Biochemist: The target is a DUF6894 domain-containing protein from Neorhizobium, or possibly one domain of it: MQRFFFHINFTGKFITALEGVEFADLDAARNSALRAIRELAADSLAARAKFTLRSARICSEKGEVLAEIFVPEAIREMIPVDLL

The starting nanobody, numbered sequentially along its chain, is: QVQLQESGGGLVQAGGSLRLSCATSTHLSRLWSVAWFRQAPGKEREFVAVLLVKLLTPDYANSVKNRFTISRDNAKNTVYLQMNSLKPEDTAVYYCAADRYENDFDDPDEYDNWGQGTQVTVSS

Predicted starting complex, target first:
């Protein structure tokens, strides 16, 4: 188990996590963030709600940036290339 | 609509601790945000803390950073506010609020779902 810090980037606001979350490894943390982004985007799209989330940044306890999941890339992966 | 019920308020001496609970009528995973606000006599409601539920990230008002911690228990559909190093200035009625969709989470006018409030009194 490793501890990861999820910082959240919105249009016009950045939220720094003060608490970490434990995952087996970085891939598990990345998959969790990806799933959350897609679920929130789907809910907002269905409701025609405001959605300004830009990315989830995954950091180590020392503050090293280990990964960043960008919303446009997360959504684009679900769209066939020939439709883009 | 989401029904919310706060508990855990009371009287505590300065420097003490309290934990507030906000029980929700729905699975927390259905919510965008669960936030805490407080209102002192003669003042407007002010933002205290928020949990962006699916994003696993809390945020706090500057006045409570490093003293207050927001957390959750998904099995109990409950969000907690752990309040440490309490000061007389923290005396207020504490309210939880929730929204199913993205909002300006630190603006009380952006929430439609509120609890009844729980009184916290910090004596000197």
């Amino acid at each position: 188990m490793q501890r990861f810090f999820f910082h959240i980037n919105f249009t016009g606001k950045f939220i720094t996590a003060l608490e970490g979350v434990e995952f087996a490894d970085l891939d598990a943390a990345r998959n969790s963030a990806l799933r959350a982004i897609r679920e929130l985007a789907a809910d907002s799209l269905a409701a025609r709600a405001k959605f300004t989330l830009r990315s989830a940044r995954i950091c180590s306890e020392k503050g090293e940036v280990l990964a960043e999941i960008f919303v446009p890339e997360a959504i684009r992966e679900m769209i066939p290339v020939d439709l883009l | 609509q989401v029904q919310l019920q706060e508990s855990g308020g009371g009287l505590v001496q300065a420097g003490g601790s309290l934990r507030l609970s906000c029980a929700t009528s729905t699975h927390l995973s259905r919510l965008w945000s669960v936030a805490w606000f407080r209102q002192a006599p003669g003042k407007e409601r002010e933002f205290v803390a928020v949990l962006l539920v699916k994003l696993l990230t809390p945020d706090y008002a500057n006045s409570v950073k490093n003293r207050f911690t927001i957390s959750r228990d998904n099995a109990k559909n409950t969000v907690y506010l752990q309040m440490n190093s309490l000061k007389p200035e923290d005396t207020a009625v504490y309210y939880c609020a929730a929204d199913r969709y993205e909002n300006d989470f630190d603006d009380p006018d952006e929430y439609d779902n509120w609890g009844q409030g729980t009184q916290v009194t910090v004596s000197s």

Structural biologist: Every structure and outcome here comes from prediction, not from measurement in a lab.

Biochemist: The first mutant takes the binder's leucine 52 to phenylalanine, leucine 55 to alanine and phenylalanine 105 to leucine. What do the original residues touch?

Structural biologist: In CDR2, Leu52 meets the target's Phe10, and Leu55 its Ile8, Leu40 and Leu53. Phe105, in CDR3, lies against the target's Lys13 and Ile15. The mutant is predicted to bind more weakly. No reliable pose emerges, and the blame cannot be divided.

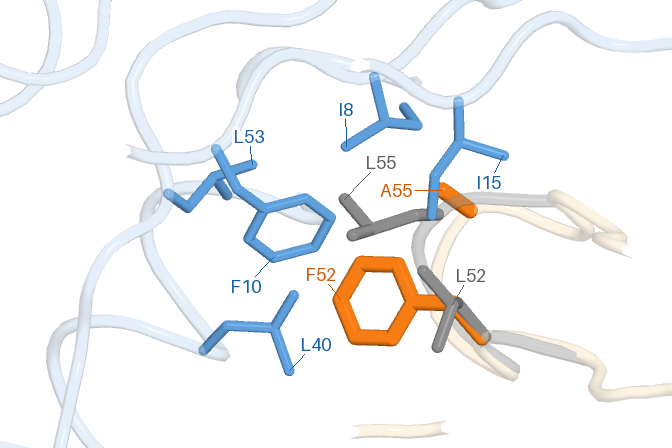
Leucine 55 to alanine and leucine 52 to phenylalanine, overlaid on the earlier pose near target Ile8, Phe10 and Leu40, with old side chains gray, new ones orange and target residues blue. Each close-up shows one of several predicted models, with close polar atoms joined by dashes; the discussion ignores those that don't recur across predictions.

Biochemist: What about tryptophan 32 to valine, in CDR1?

Structural biologist: Trp32 rests on the target's Phe10 and Leu40. The predicted effect is neutral, so the starting design remains the incumbent. Valine keeps only Leu40, while the binder's Phe105 picks up Phe10, perhaps compensating.

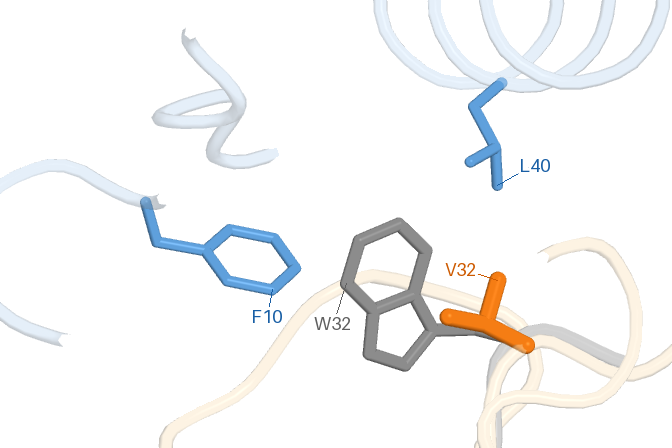
Tryptophan 32 to valine, beside target Phe10 and Leu40.

Biochemist: And aspartate 59 to valine?

Structural biologist: This CDR2 residue touches the target's Ile15. The calculation has no preference, and the incumbent stays. Valine touches Ile15 too, so the charge seems dispensable here.

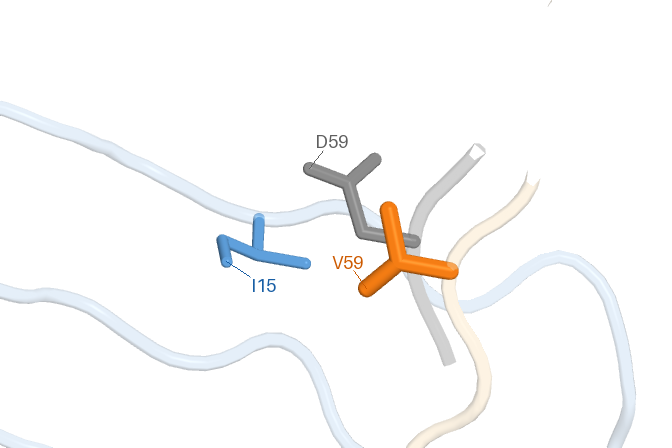
Aspartate 59 to valine, beside target Ile15.

Biochemist: Suppose we take lysine 54 to arginine, leucine 56 to glutamate and tyrosine 101 to asparagine.

Structural biologist: On the target, Lys54 forms a salt bridge with Glu39 and leans on Leu40, Leu56 covers Val21, and Tyr101 meets Ala47 and Ala49. The combination is disfavored by the calculation. Its placement is uncertain; putting polar groups on nonpolar patches may be the cost.

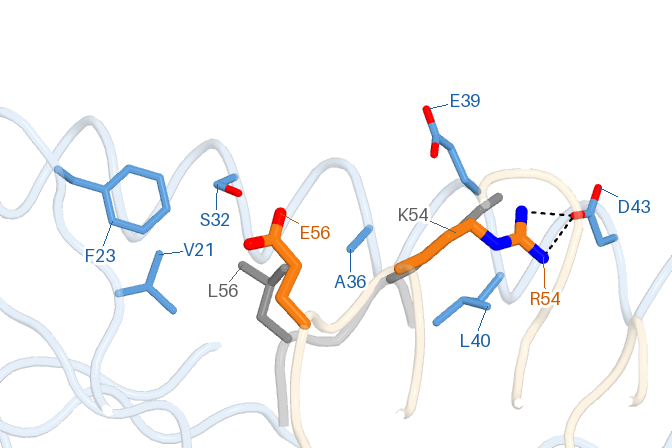
Lysine 54 to arginine and leucine 56 to glutamate, near target Val21, Glu39 and Leu40.

Biochemist: How do leucine 52 to glutamate, tyrosine 101 to isoleucine and glutamate 102 to leucine fare?

Structural biologist: Leu52 sits on the target's Phe10, and Tyr101 on its Ala47 and Ala49. Glu102 contacts the target's Phe10, Lys50 and Phe51, and hydrogen-bonds to Thr52 at both backbone and side chain. These mutations are expected to hurt, and no dependable pose results. Leucine cannot make those hydrogen bonds, though a charge beside Phe10 could matter as well.

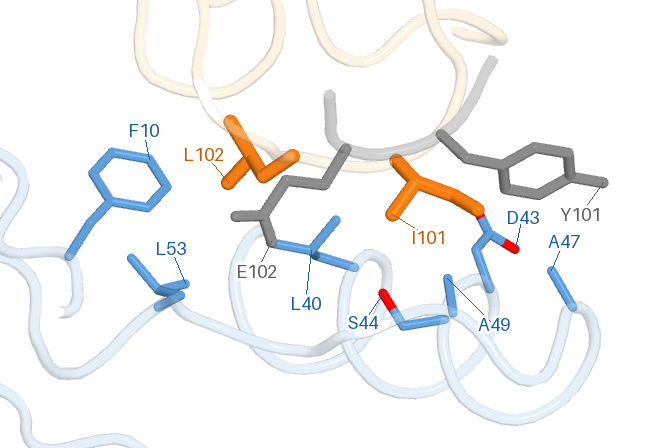
Glutamate 102 to leucine and tyrosine 101 to isoleucine, near target Phe10, Ala47 and Ala49.

Biochemist: What does leucine 55 to glutamine do alone?

Structural biologist: Leu55 nestles among the target's Ile8, Leu40 and Leu53. The predicted effect is negative, with no trustworthy pose. Glutamine is similar in size, so its polar amide probably suits that greasy cluster poorly.

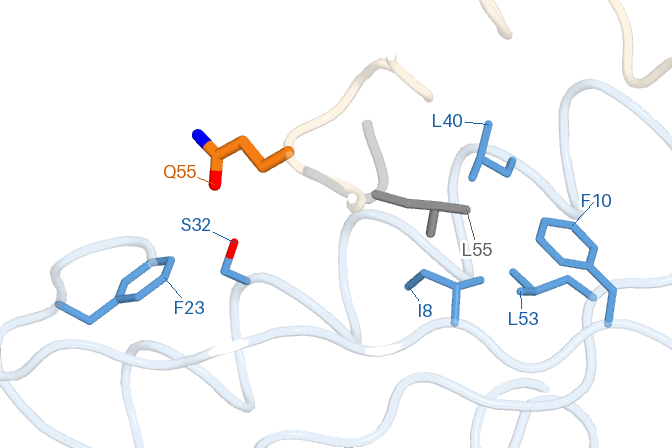
Leucine 55 to glutamine, overlaid on the earlier pose near target Ile8, Leu40 and Leu53.

Biochemist: And lysine 54 to arginine by itself?

Structural biologist: Lys54 contacts Glu39 and Leu40 on a target helix. This mutant is predicted to bind more tightly and becomes the incumbent. Arginine keeps Leu40 but pairs with Asp43 instead of Glu39, and the binder's Trp32 gains the target's Phe51. The longer, broader charged group plausibly fits this acidic stretch better.

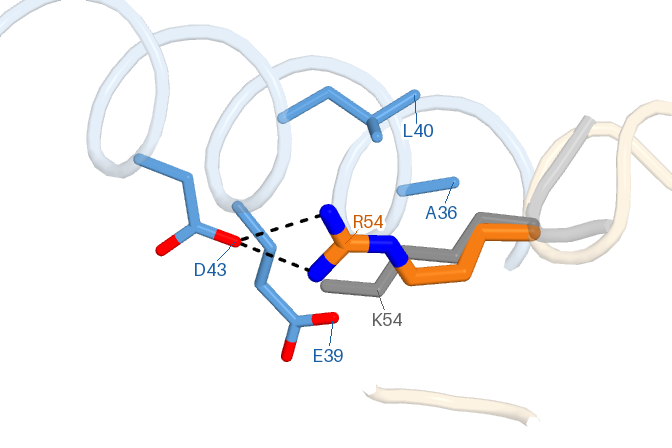
Lysine 54 to arginine, beside target Glu39, Leu40 and Asp43.

Biochemist: From there, consider leucine 56 to methionine, threonine 57 to serine and aspartate 59 to glutamate.

Structural biologist: Leu56 touches the target's Val21, and Asp59 its Ile15. Thr57 hydrogen-bonds to the target's Phe6 backbone and contacts Ile8, Ile15 and Ala17. The calculation strongly disfavors the trio and cannot place it with confidence. Each swap is conservative, so CDR2 may need a precise fit against the target's strands.

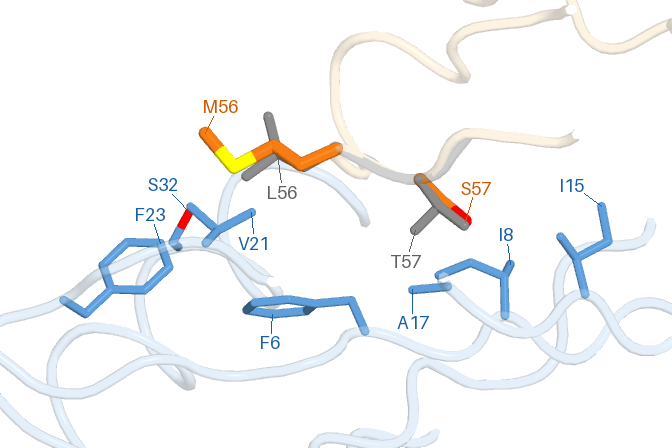
Threonine 57 to serine and leucine 56 to methionine, near target Phe6, Ile8 and Val21.

Biochemist: What about phenylalanine 105 to leucine alone?

Structural biologist: The ring lies on the target's Lys13 and Ile15. The mutant is far superior by the score and takes over as incumbent. Leucine only grazes Ile15, and the binder's Asp106 loses its salt bridge to Lys13. However, Arg54 now pairs with the target's Glu39 too, Leu56 reaches its Phe23, and Pro58 its Ala17. Less bulk may let the binder settle better.

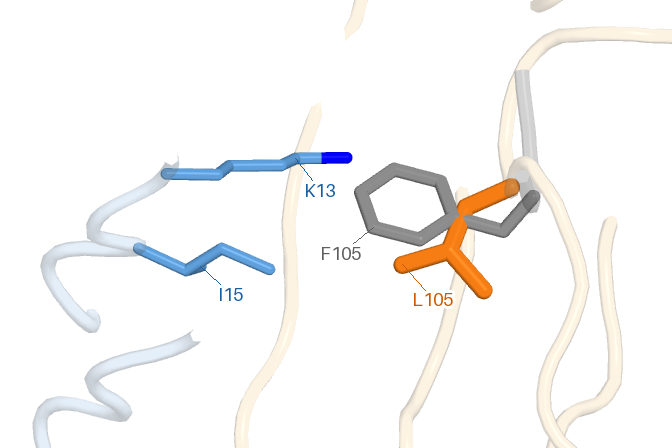
Phenylalanine 105 to leucine, beside target Lys13 and Ile15.

Biochemist: In CDR1, take serine 29 to asparagine, arginine 30 to serine and tryptophan 32 to phenylalanine.

Structural biologist: Only Trp32 steadily touches the target, at Phe10, Leu40 and Phe51. The predicted effect is positive, and all three carry forward. Phe32 keeps Phe10 and Leu40 but loses Phe51, and the other two still make no lasting contact. The contacts do not explain the gain.

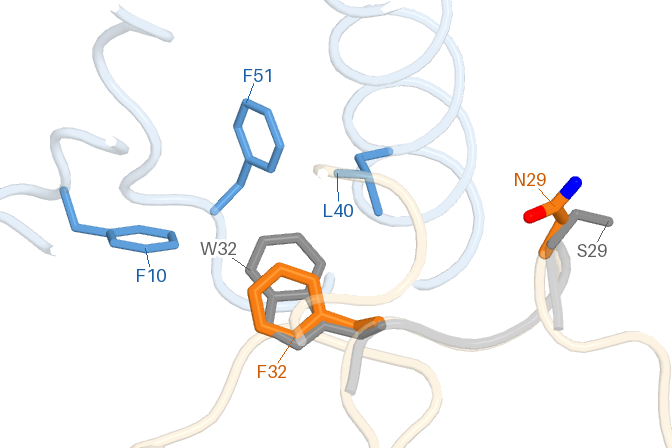
Tryptophan 32 to phenylalanine and serine 29 to asparagine, with target Phe10, Leu40 and Phe51.

Biochemist: Does asparagine 103 to proline matter?

Structural biologist: Asn103, in CDR3, has no stable partner on the target. Predicted binding is about unchanged, so the incumbent holds. Proline brushes the target's Lys50, and the binder's Glu110 forms a salt bridge with that lysine, but Pro58 and Tyr60 lose target contacts, possibly cancelling the benefit.

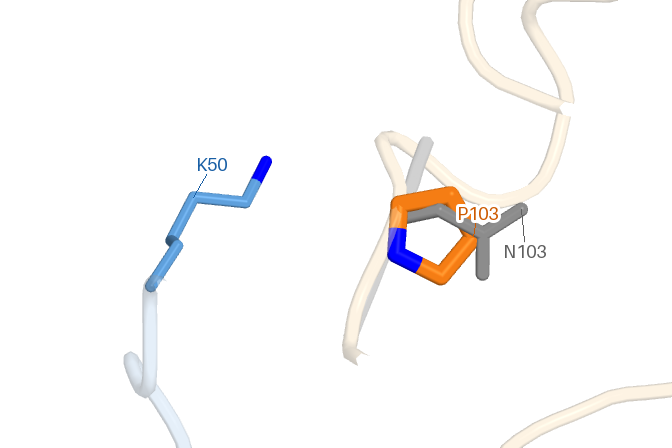
Asparagine 103 to proline, beside target Lys50.

Biochemist: And tyrosine 101 to leucine?

Structural biologist: Tyr101 now lies over the target's Asp43, Ala47 and Ala49. The mutant ties with the incumbent by the score and is not kept. Leucine retains Asp43 and Ala47, suggesting the ring and hydroxyl are optional.

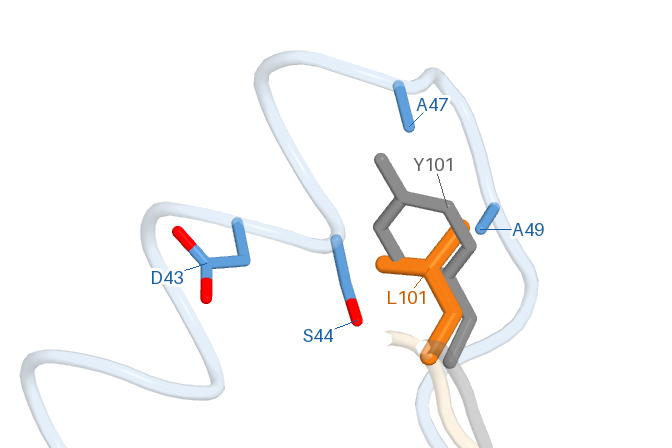
Tyrosine 101 to leucine, near target Asp43, Ala47 and Ala49.

Biochemist: Take phenylalanine 32 to valine, arginine 54 to histidine and leucine 55 to isoleucine.

Structural biologist: On the target, Phe32 touches Phe10 and Leu40, Arg54 bridges Glu39 and Asp43, and Leu55 meets Ile8, Leu40 and Leu53. The mutant is predicted to bind much more weakly and has no convincing pose. Valine was tolerated earlier, so suspicion falls on the short, mostly uncharged histidine or isoleucine's different branching.

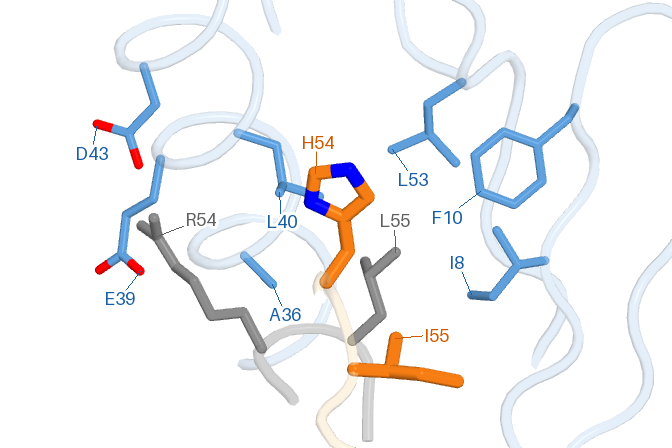
Leucine 55 to isoleucine and arginine 54 to histidine, near target Ile8, Glu39, Leu40 and Asp43.

Biochemist: What if aspartate 99 to alanine joins tyrosine 101 to leucine and asparagine 103 to proline?

Structural biologist: Of these, only Tyr101 holds onto the target, at Asp43, Ala47 and Ala49. The set is favored by the calculation and becomes the incumbent. Leu101 keeps those contacts, Pro103 skims the target's Lys50, and Ala99 has no steady partner. The binder's Asp59 and Glu110 gain salt bridges to the target's Lys13 and Lys50, respectively. The leucine and proline were each neutral alone, so either alanine or the combination may reshape CDR3 usefully.

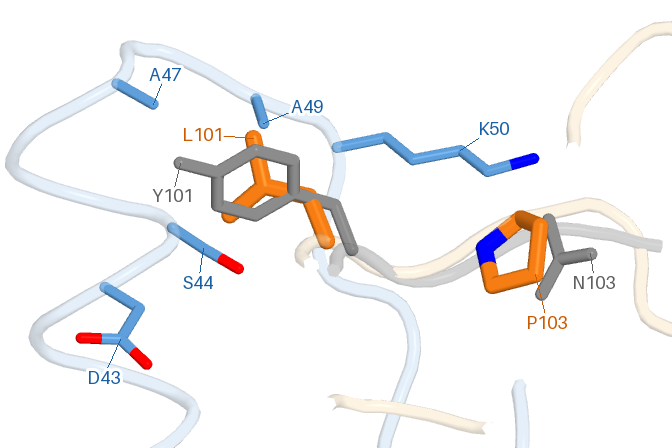
Tyrosine 101 to leucine and asparagine 103 to proline, near target Asp43, Ala47, Ala49 and Lys50.

Biochemist: How about leucine 55 to glutamate?

Structural biologist: Leu55 still sits among the target's Ile8, Leu40 and Leu53. The predicted effect is strongly negative, and the pose is unreliable. Burying a charge there is probably costly, consistent with the glutamine result.

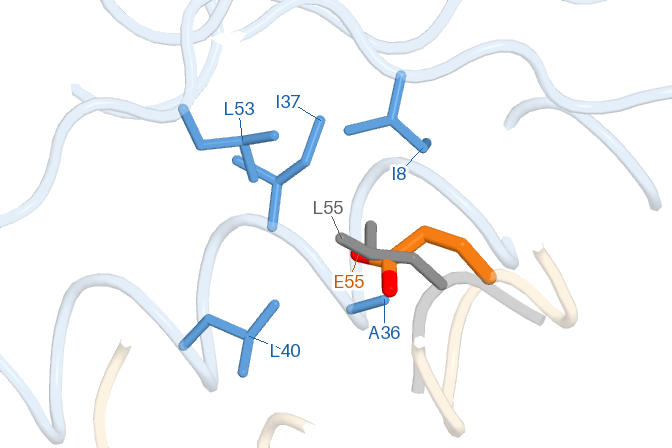
Leucine 55 to glutamate, near target Ile8, Leu40 and Leu53.

Biochemist: And serine 30 to glycine, leucine 56 to proline and alanine 99 to glutamate?

Structural biologist: Leu56 covers the target's Val21 and Phe23; the others make no regular contact. This mutant is inferior by the score. Pro56 touches the target's Phe6 instead, while Leu52, Arg54 and Leu55 lose their respective holds on its Ile8, Glu39 and Leu53. Proline may distort CDR2, though its effect is not isolated.

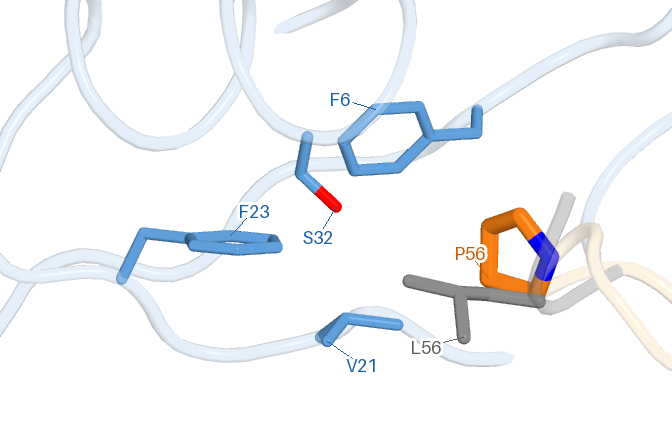
Leucine 56 to proline, near target Phe6, Val21 and Phe23.

Biochemist: Consider phenylalanine 32 to leucine, threonine 57 to tyrosine and leucine 105 to serine.

Structural biologist: On the target, Phe32 meets Phe10 and Leu40, and Leu105 lightly touches Phe10 and Ile15. Thr57 bonds to the Phe6 backbone and contacts Ile8 and Ala17. The mutations are expected to hurt badly, leaving no credible pose. Tyrosine may be too large for threonine's niche, but the others could contribute.

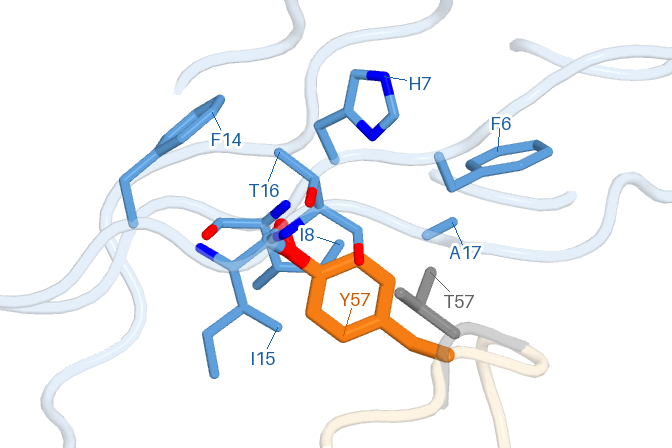
Threonine 57 to tyrosine, near target Phe6, Ile8 and Ala17.

Biochemist: What about leucine 55 to tyrosine, threonine 57 to tyrosine and glutamate 110 to aspartate?

Structural biologist: Leu55 fills the target's hydrophobic cluster, Thr57 holds its Phe6 backbone, and Glu110 pairs with its Lys50. The mutant is far inferior by the score, with no well-defined pose. Two large rings plausibly crowd CDR2, and aspartate has less reach.

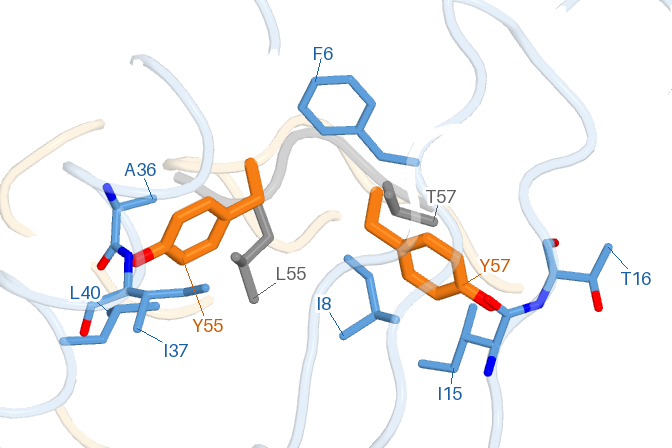
Leucine 55 to tyrosine and threonine 57 to tyrosine, overlaid on the earlier pose near target Phe6, Ile8 and Leu40.

Biochemist: And leucine 105 back to phenylalanine?

Structural biologist: Leu105 makes only glancing contact with the target's Phe10 and Ile15. The reversal is predicted to bind more weakly. Phenylalanine sits against both, plus Lys13, so added contact does not explain the ranking. The preference for leucine agrees with the earlier single swap.

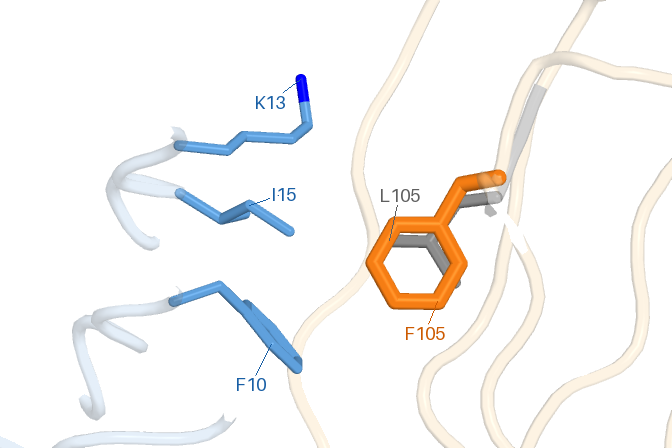
Leucine 105 to phenylalanine, near target Phe10, Lys13 and Ile15.

Biochemist: Which design comes out best overall?

Structural biologist: The incumbent, carrying Asn29, Ser30, Phe32, Arg54, Ala99, Leu101, Pro103 and Leu105. It is predicted to bind far more tightly than the start, with a confidently modelled interface.

Its sequence is: QVQLQESGGGLVQAGGSLRLSCATSTHLNSLFSVAWFRQAPGKEREFVAVLLVRLLTPDYANSVKNRFTISRDNAKNTVYLQMNSLKPEDTAVYYCAAARLEPDLDDPDEYDNWGQGTQVTVSS

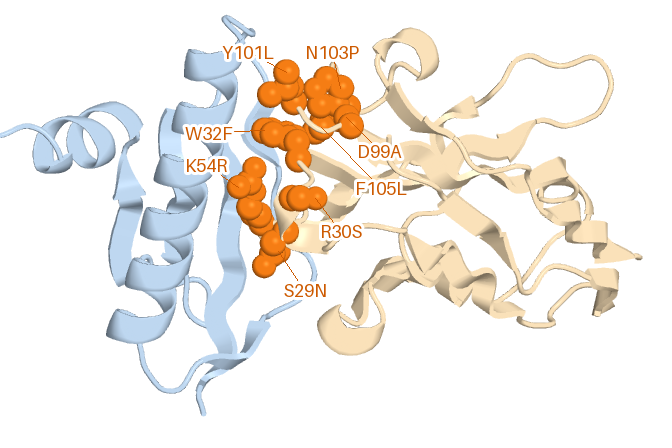
The final complex, with the target pale blue, the binder pale orange and side chains that differ from the start as orange spheres.

Biochemist: So what does this target want from a binder?

Structural biologist: The predictions favor a hydrophobic center, with the binder's Leu55 against the target's Ile8, Leu40 and Leu53, flanked by Phe32 and Leu52 on its Phe10 and Leu56 on its Val21 and Phe23. Around that, they favor arginine at 54 for the target's Glu39 and Asp43, and leucine over phenylalanine at 105.

The best design also keeps Thr57 bonded to the target's Phe6 backbone, Glu102 to its Thr52, and acidic residues facing its Lys13 and Lys50, though none of these is tested alone in that design. Binder positions 32, 59, 101 and 103 show some tolerance. The clearest thing to avoid is a polar or charged side chain at 55. On weaker evidence from combined mutations, the predictions also discourage proline or glutamate at 56, bulk at 57 and losing the hydrogen bonds at 102.